# Minibinder design against a Post-SET domain-containing protein

The target is a Post-SET domain-containing protein from Actinomycetota.

Target sequence: MGAREERLGANEALFREVNEHVAEVAEQFIAGESPMEFSCECGDGACVEKIAMTVDEYEAVRAKATQFAVVPGHEVPDIERVVERHPNYLVIEKQDPDAEEVARETDPRT

Starting binder: QNLKKKLKRKKKEKLYESMTEVFLKIMEIILERMLEDLDDDEDGEEETEEVMKLMVFIKENFADNFLIIMRKIQ

This is the structural model for those sequences.
């Protein structure tokens, strides 16, 4: 595993952990169809973009450990494919076996 | 009127407690990553700066979402 891939995967997992906790808290107080601001999960350490998604929409992405929500244009075509396109976000899936393993190992829902 | 006001205040207190608890858990994860970098005794300074940037970004995300939820509590 290269240091770049490990750093990318670690950042993606961290932002996923943040988004998971935001969703969990939001569900206690507001309806699942209410918009929230989730962090872009692209793994770029300089990315400060946020995605307007509902809790229900974010939960659908989390149904698969290897899928992430990113700002349009922040996908990395070499190692990811776009599985859903939405006006505010893309759902991407990791294609590289090492990236898939990291995504599953860091999935908060195990 | 008094009951509605009391219920709204209790919801806000629970929100503050929940967001604070989650924020501290995330900060612990980031701190553990930073301490591992220092133990390596190698290029830890660059990794520490990156971790500190992540802490700022995450703090801002939590603050923004706290306000969003607060505005929607009725």
């Amino acid at each position: 595993m290269g240091a770049r891939e490990e750093r990318l995967g670690a950042n993606e997992a961290l932002f996923r952990e943040v988004n998971e906790h935001v969703a969990e808290v939001a569900e206690q107080f507001i309806a699942g169809e209410s918009p929230m601001e989730f962090s872009c999960e692209c793994g770029d350490g300089a990315c400060v973009e946020k995605i307007a998604m509902t809790v229900d929409e974010y939960e659908a992405v989390r149904a698969k450990a290897t899928q992430f929500a990113v700002v349009p244009g922040h996908e990395v075509p070499d190692i990811e494919r776009v599985v859903e396109r939405h006006p505010n976000y893309l759902v991407i899936e990791k294609q590289d076996p090492d990236a898939e393993e990291v995504a599953r190992e860091t999935d908060p829902r195990t | 009127q008094n009951l509605k006001k009391k219920l709204k205040r209790k919801k806000k207190e629970k929100l503050y407690e929940s967001m604070t608890e989650v924020f501290l858990k995330i900060m612990e994860i980031i701190l553990e990553r930073m301490l591992e970098d220092l133990d390596d005794d190698e290029d830890g300074e660059e990794e520490t700066e990156e971790v500190m940037k992540l802490m700022v970004f995450i703090k801002e995300n939590f603050a923004d979402n706290f306000l969003i939820i607060m505005r929607k509590i009725q």

All structures and outcomes described here are computed; none has been measured in the laboratory.

## The binder's first helix

The first variant makes the changes V22→Y and I26→V, and is predicted to bind more weakly than the starting binder, which remains the reference (the best design so far). Tyrosine keeps the contact with target H21 and adds V18, while valine at binder position 26 retains target V18 but loses E17 and H21. The larger ring may not compensate for the shortened neighbor, though the two effects cannot be separated.

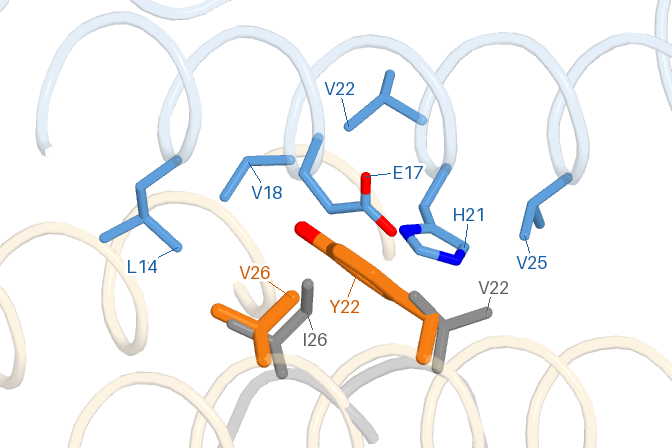
V22→Y and I26→V near target E17, V18 and H21, with old side chains in gray, new ones in orange and target residues in blue. Dashes in these pictures mark polar contacts in a single prediction; the discussion ignores those that don't recur across predictions.

With K11→Y and M19→L, predicted binding is much weaker. In the reference, binder K11 only grazes target F29, and binder M19 rests on target V25. The variant cannot be placed reliably on the target, so there are no new contacts to explain the loss.

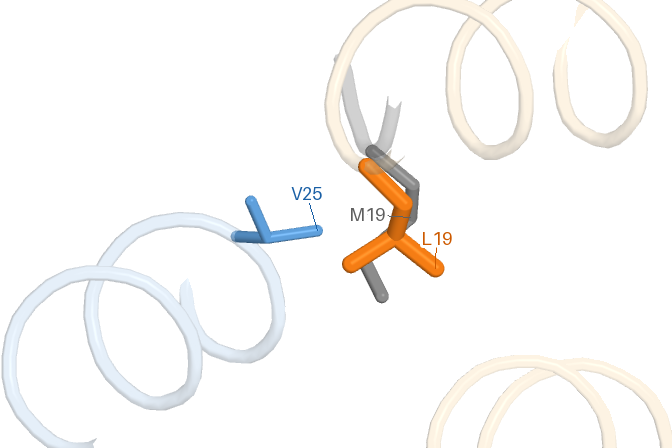
M19→L beside target V25.

The pair L15→V and I29→F is predicted to impair binding. Binder position 15 still touches target F29, while the new ring at position 29 shifts from target E17 to L14. Both positions stay nonpolar, so shape may matter more than chemistry here.

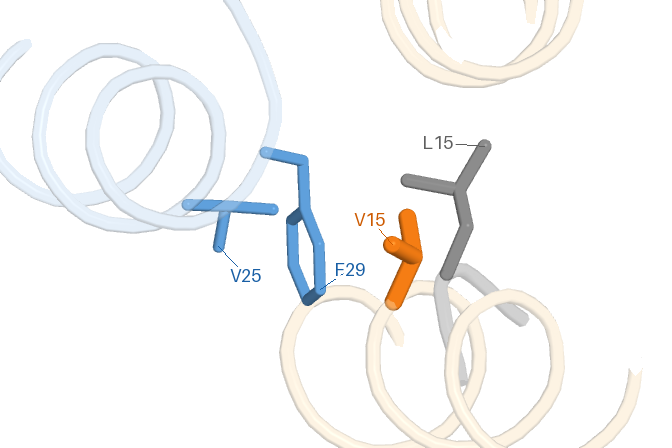
L15→V with target V25 and F29.

## The second helix and the target's strands

The single change N61→L, in the binder's second helix, is predicted to improve binding and gives the new reference. Asparagine forms a hydrogen bond to target S39; leucine gives that up and lies against the strand residues E37, F38 and K50. Charged side chains have nonpolar stems, and covering these along with F38 probably repays the lost bond.

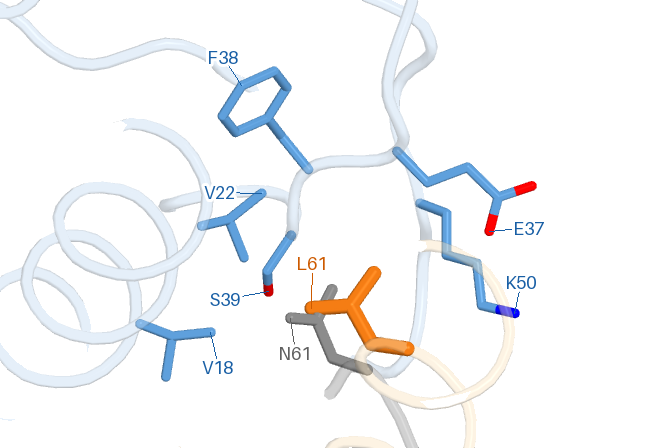
N61→L among target E37, F38, S39 and K50.

A variant with K14→L and L61→E is predicted to bind more weakly. Binder position 14 touches target F29 with either residue. Glutamate at 61 hydrogen-bonds to the side chain and backbone of target S39, but abandons E37, F38 and K50. This fits a preference for nonpolar contact at 61, although K14→L may contribute.

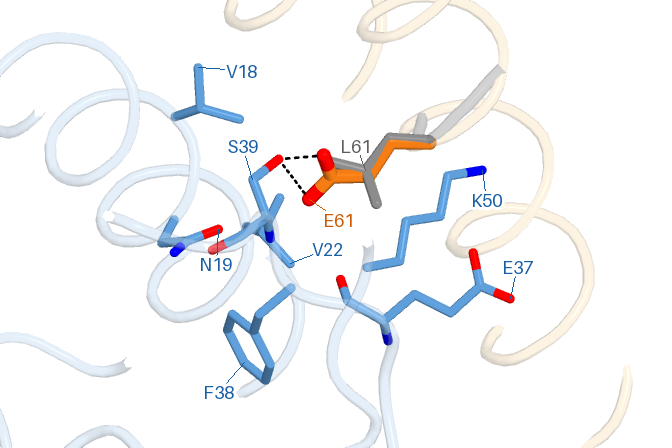
L61→E with target E37, F38, S39 and K50.

Predicted binding is also weaker with I69→N alone. Binder I69 nestles among target A26, F29, I30 and M36, which asparagine only brushes. A polar amide is costly to remove from water, and this hydrophobic patch probably offers it little in return.

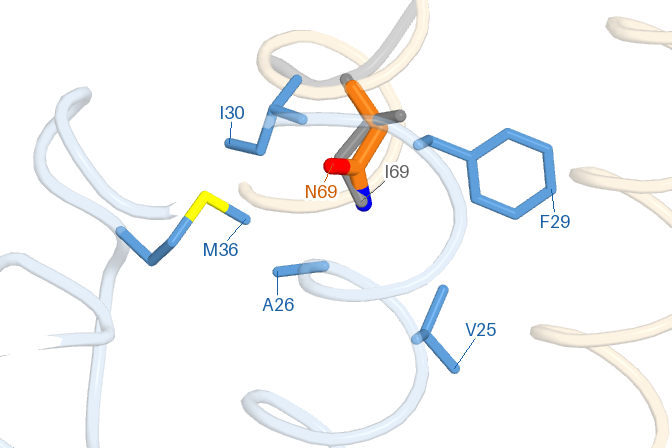
I69→N amid target A26, F29, I30 and M36.

Together, I29→D and N65→Y are predicted to impair binding severely, leaving no dependable model of the complex. In the reference, binder I29 touches target E17, and binder N65 lies against target M36 and E37, hydrogen-bonding to the E37 backbone. Aspartate could repel E17, and tyrosine could break that bond, but both explanations are conjecture.

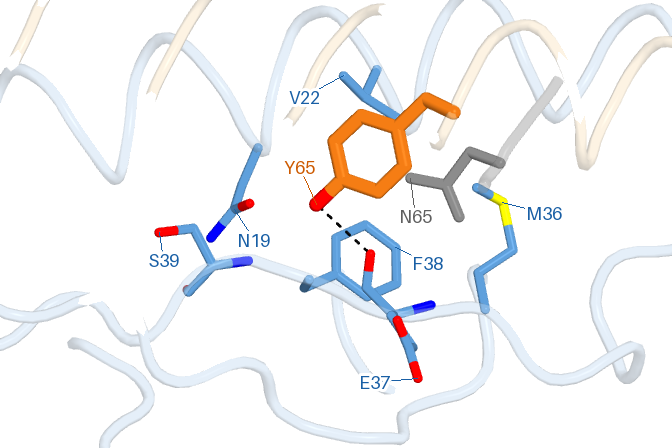
N65→Y near target M36 and E37.

## Along the target's helix

The variant carrying V22→I and I30→K is predicted to bind far more weakly. Binder positions 22 and 30 keep their partners, target H21 and L14, while binder S18 and I29 lose target V25 and E17. Placing a charged lysine against the nonpolar L14 is a plausible cause, though it is not tested alone.

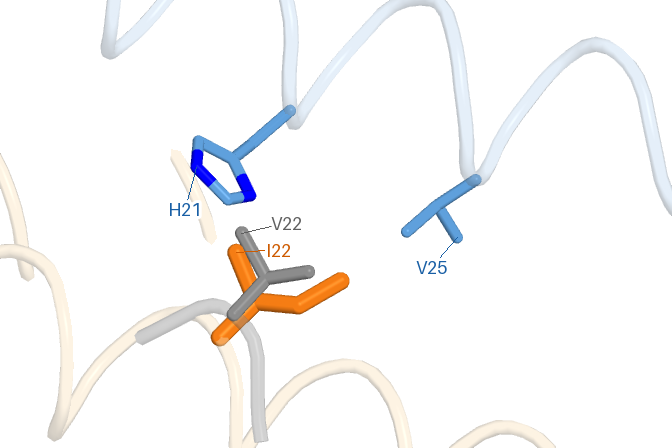
V22→I next to target H21 and V25.

With K11→R and S18→L, predicted binding is stronger, and this variant becomes the reference. Binder K11 simply leans on target F29, whereas arginine donates a hydrogen bond to its backbone. At binder position 18, leucine offers target V25 a larger, more hydrophobic partner than serine does. Either change, or both, could account for the gain.

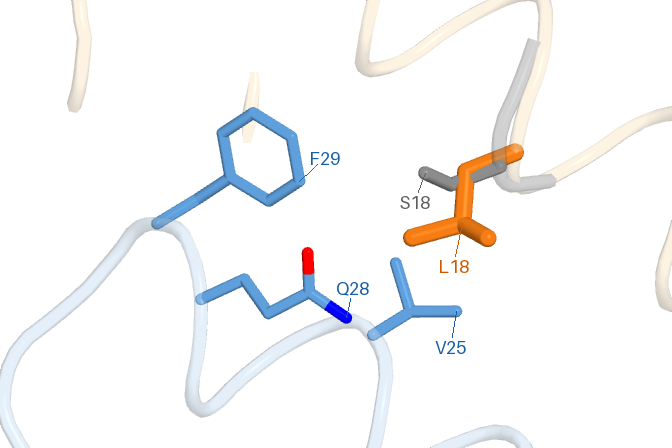
S18→L with target V25, Q28 and F29.

On its own, V22→L leaves predicted binding about the same, so the reference stands. Leucine keeps the contact with target H21 and extends to E24. The extra reach brings no evident benefit.

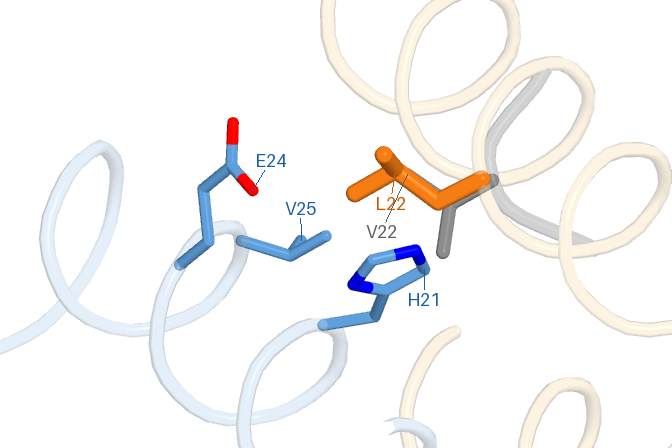
V22→L beside target H21 and E24.

Combining V22→A with K25→E is predicted to improve binding, and both changes pass into the reference. Alanine still touches target H21. Binder K25 hardly reaches that histidine, but glutamate lies against it and forms a hydrogen bond. Binder L18 also gains target F29, and binder I26 gains target E17. The smaller alanine may let the helices settle together, though its share cannot be separated from glutamate's.

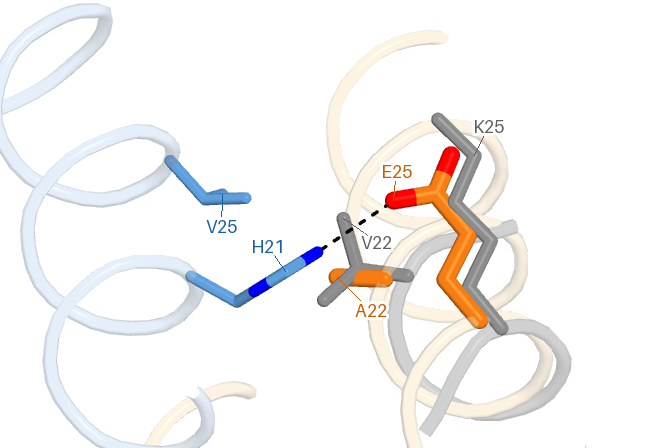
V22→A and K25→E with target H21 and V25.

Predicted binding is essentially unchanged by I29→M with E47→D, and neither is kept. Methionine makes firmer contact with target L14 and E17 than binder I29 does, to no apparent advantage. Binder position 47 has no lasting target partner with either acid.

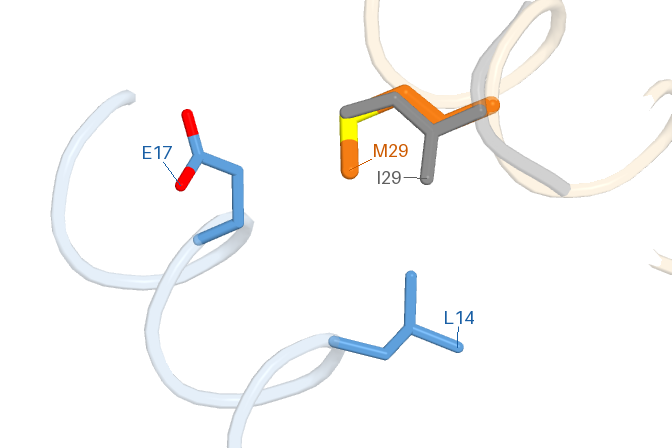
I29→M near target L14 and E17.

A variant with A22→S and K72→R is predicted to bind about as tightly as the reference, which stays in place. Serine adds a hydrogen bond to target H21. Arginine, in the second helix, keeps lysine's contact with target I30 and adds a hydrogen bond to S34. Such bonds may merely replace those the same groups would make with water.

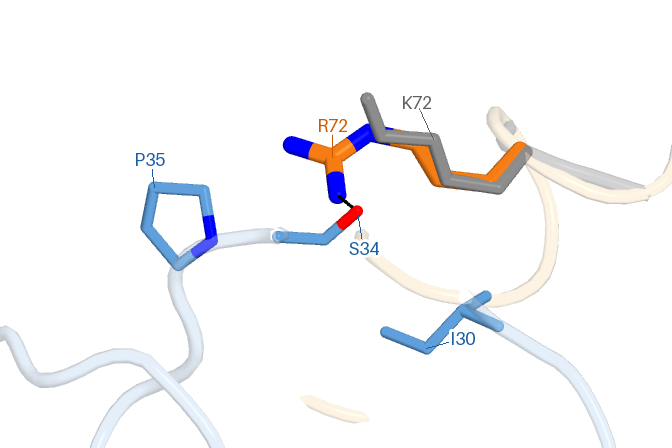
K72→R with target I30, S34 and P35.

## The middle of both binder helices

The changes I26→T and L61→F are predicted to impair binding. Binder I26 spans target E17, V18 and H21, whereas the smaller, polar threonine only skims V18 and H21. Phenylalanine retains leucine's partners and adds target V18, V22 and S39. The loss at 26 may outweigh these additions, or the ring itself may fit poorly.

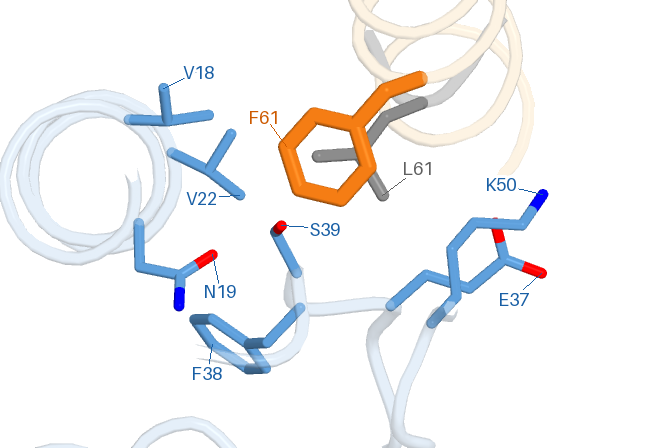
L61→F among target V18, V22, E37, F38, S39 and K50.

With L18→F and L61→Y, predicted binding is much weaker. Phenylalanine at 18 adds target Q28 to V25 and F29. Tyrosine at 61 trades target E37 and K50 for V18, V22, S39 and a hydrogen bond to N19. Meanwhile, binder N65 and I68 lose side-chain contact with target E37 and M36. The added bulk may push the second helix away from the strand.

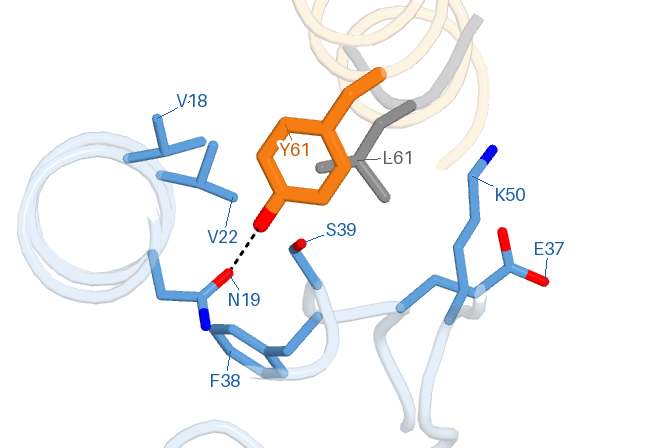
L61→Y with target V18, N19, V22, F38 and S39.

The pair M19→V and E25→L makes little difference to predicted binding and is not retained. Valine nearly loses methionine's contact with target V25. Leucine stays against target H21 but cannot form glutamate's hydrogen bond. That bond therefore seems dispensable, at least when a nonpolar contact replaces it.

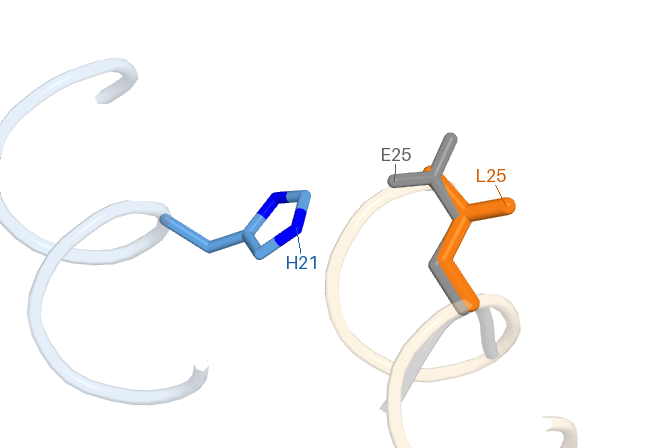
E25→L beside target H21.

The variant with L18→I and I26→F is predicted to bind much more weakly. Isoleucine at 18 keeps target F29 but loses V25. Phenylalanine at 26 adds target L14 to its partners, while binder I30 loses L14 and binder E25 loses target H21. The ring may displace its neighbors, though the altered branching at 18 could also matter.

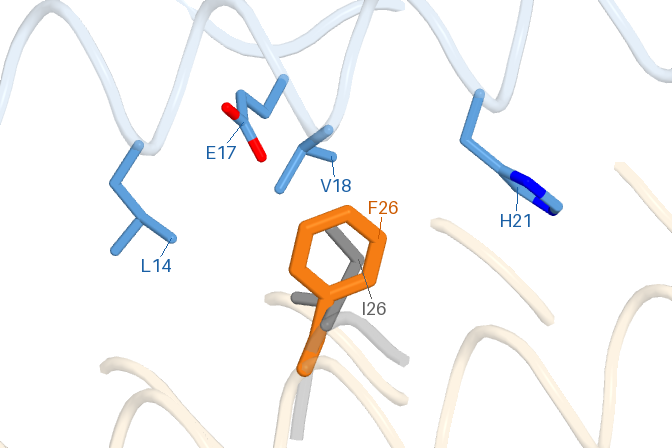
I26→F with target L14, E17, V18 and H21.

## The flanks of the interface

Predicted binding holds about steady with F57→N and D64→E, and the reference is kept. Binder F57 covers target S39, V48, E49 and K50; asparagine keeps V48 and hydrogen-bonds to K50. Binder D64 forms a salt bridge with target K50 but sits close to the like-charged E37. Glutamate loses the bridge and largely withdraws from E37, so gains and losses may cancel.

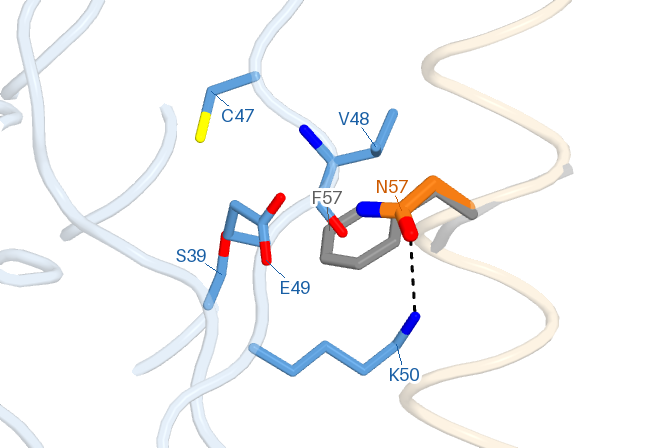
F57→N near target S39, V48, E49 and K50.

The combination of L15→Q and I29→M is predicted to impair binding. Glutamine still touches target F29, and methionine rests on target E17, which binder I29 only grazes. Since I29→M appears harmless alongside E47→D, the likelier cause is the polar glutamine replacing leucine against an aromatic ring.

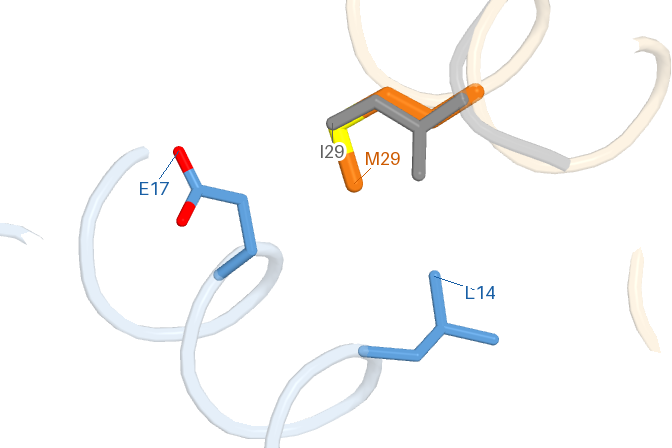
I29→M with target L14 and E17.

## The whole interface

The best design carries K11→R, S18→L, V22→A, K25→E and N61→L. It is predicted to bind far more tightly than the starting binder, and its interface is modelled with confidence.

Final binder: QNLKKKLKRKRKEKLYELMTEAFLEIMEIILERMLEDLDDDEDGEEETEEVMKLMVFIKELFADNFLIIMRKIQ

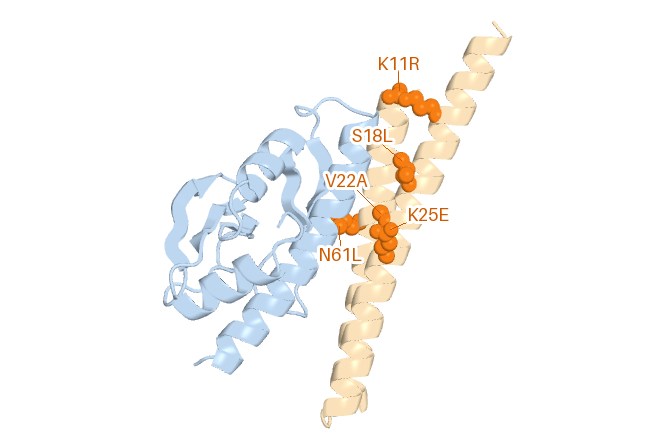
The final complex, with the target in pale blue, the binder in pale orange and the side chains that differ from the start as orange spheres.

The predictions favor aliphatic side chains of moderate size along the target's helix and strands. The clearest evidence comes from single changes: leucine at binder position 61 against target E37, F38 and K50, and isoleucine at 69 against target A26, F29, I30 and M36. Asparagine is less favorable at both. Paired changes suggest keeping binder L15 and L18 over the target's V25 and F29 patch, binder I26 across target E17, V18 and H21, and binder I30 on target L14.

Polar groups in the favored design include binder R11 and N65, which bond to the backbone of target F29 and E37, though neither is tested alone. Near target H21, the predictions favor alanine or serine at binder position 22, with glutamate or leucine at 25. Binder positions 57, 64 and 72 tolerate the replacements tried.

Judging mostly from paired changes, the things to avoid are aromatic rings at binder positions 18, 26 and 61, a shorter side chain at 26, an acid facing target E17, and polar or charged groups at 15, 30, 61 and 69. Extra contacts and hydrogen bonds do not reliably strengthen predicted binding; the predictions favor side chains that cover the target's nonpolar surface without displacing their neighbors.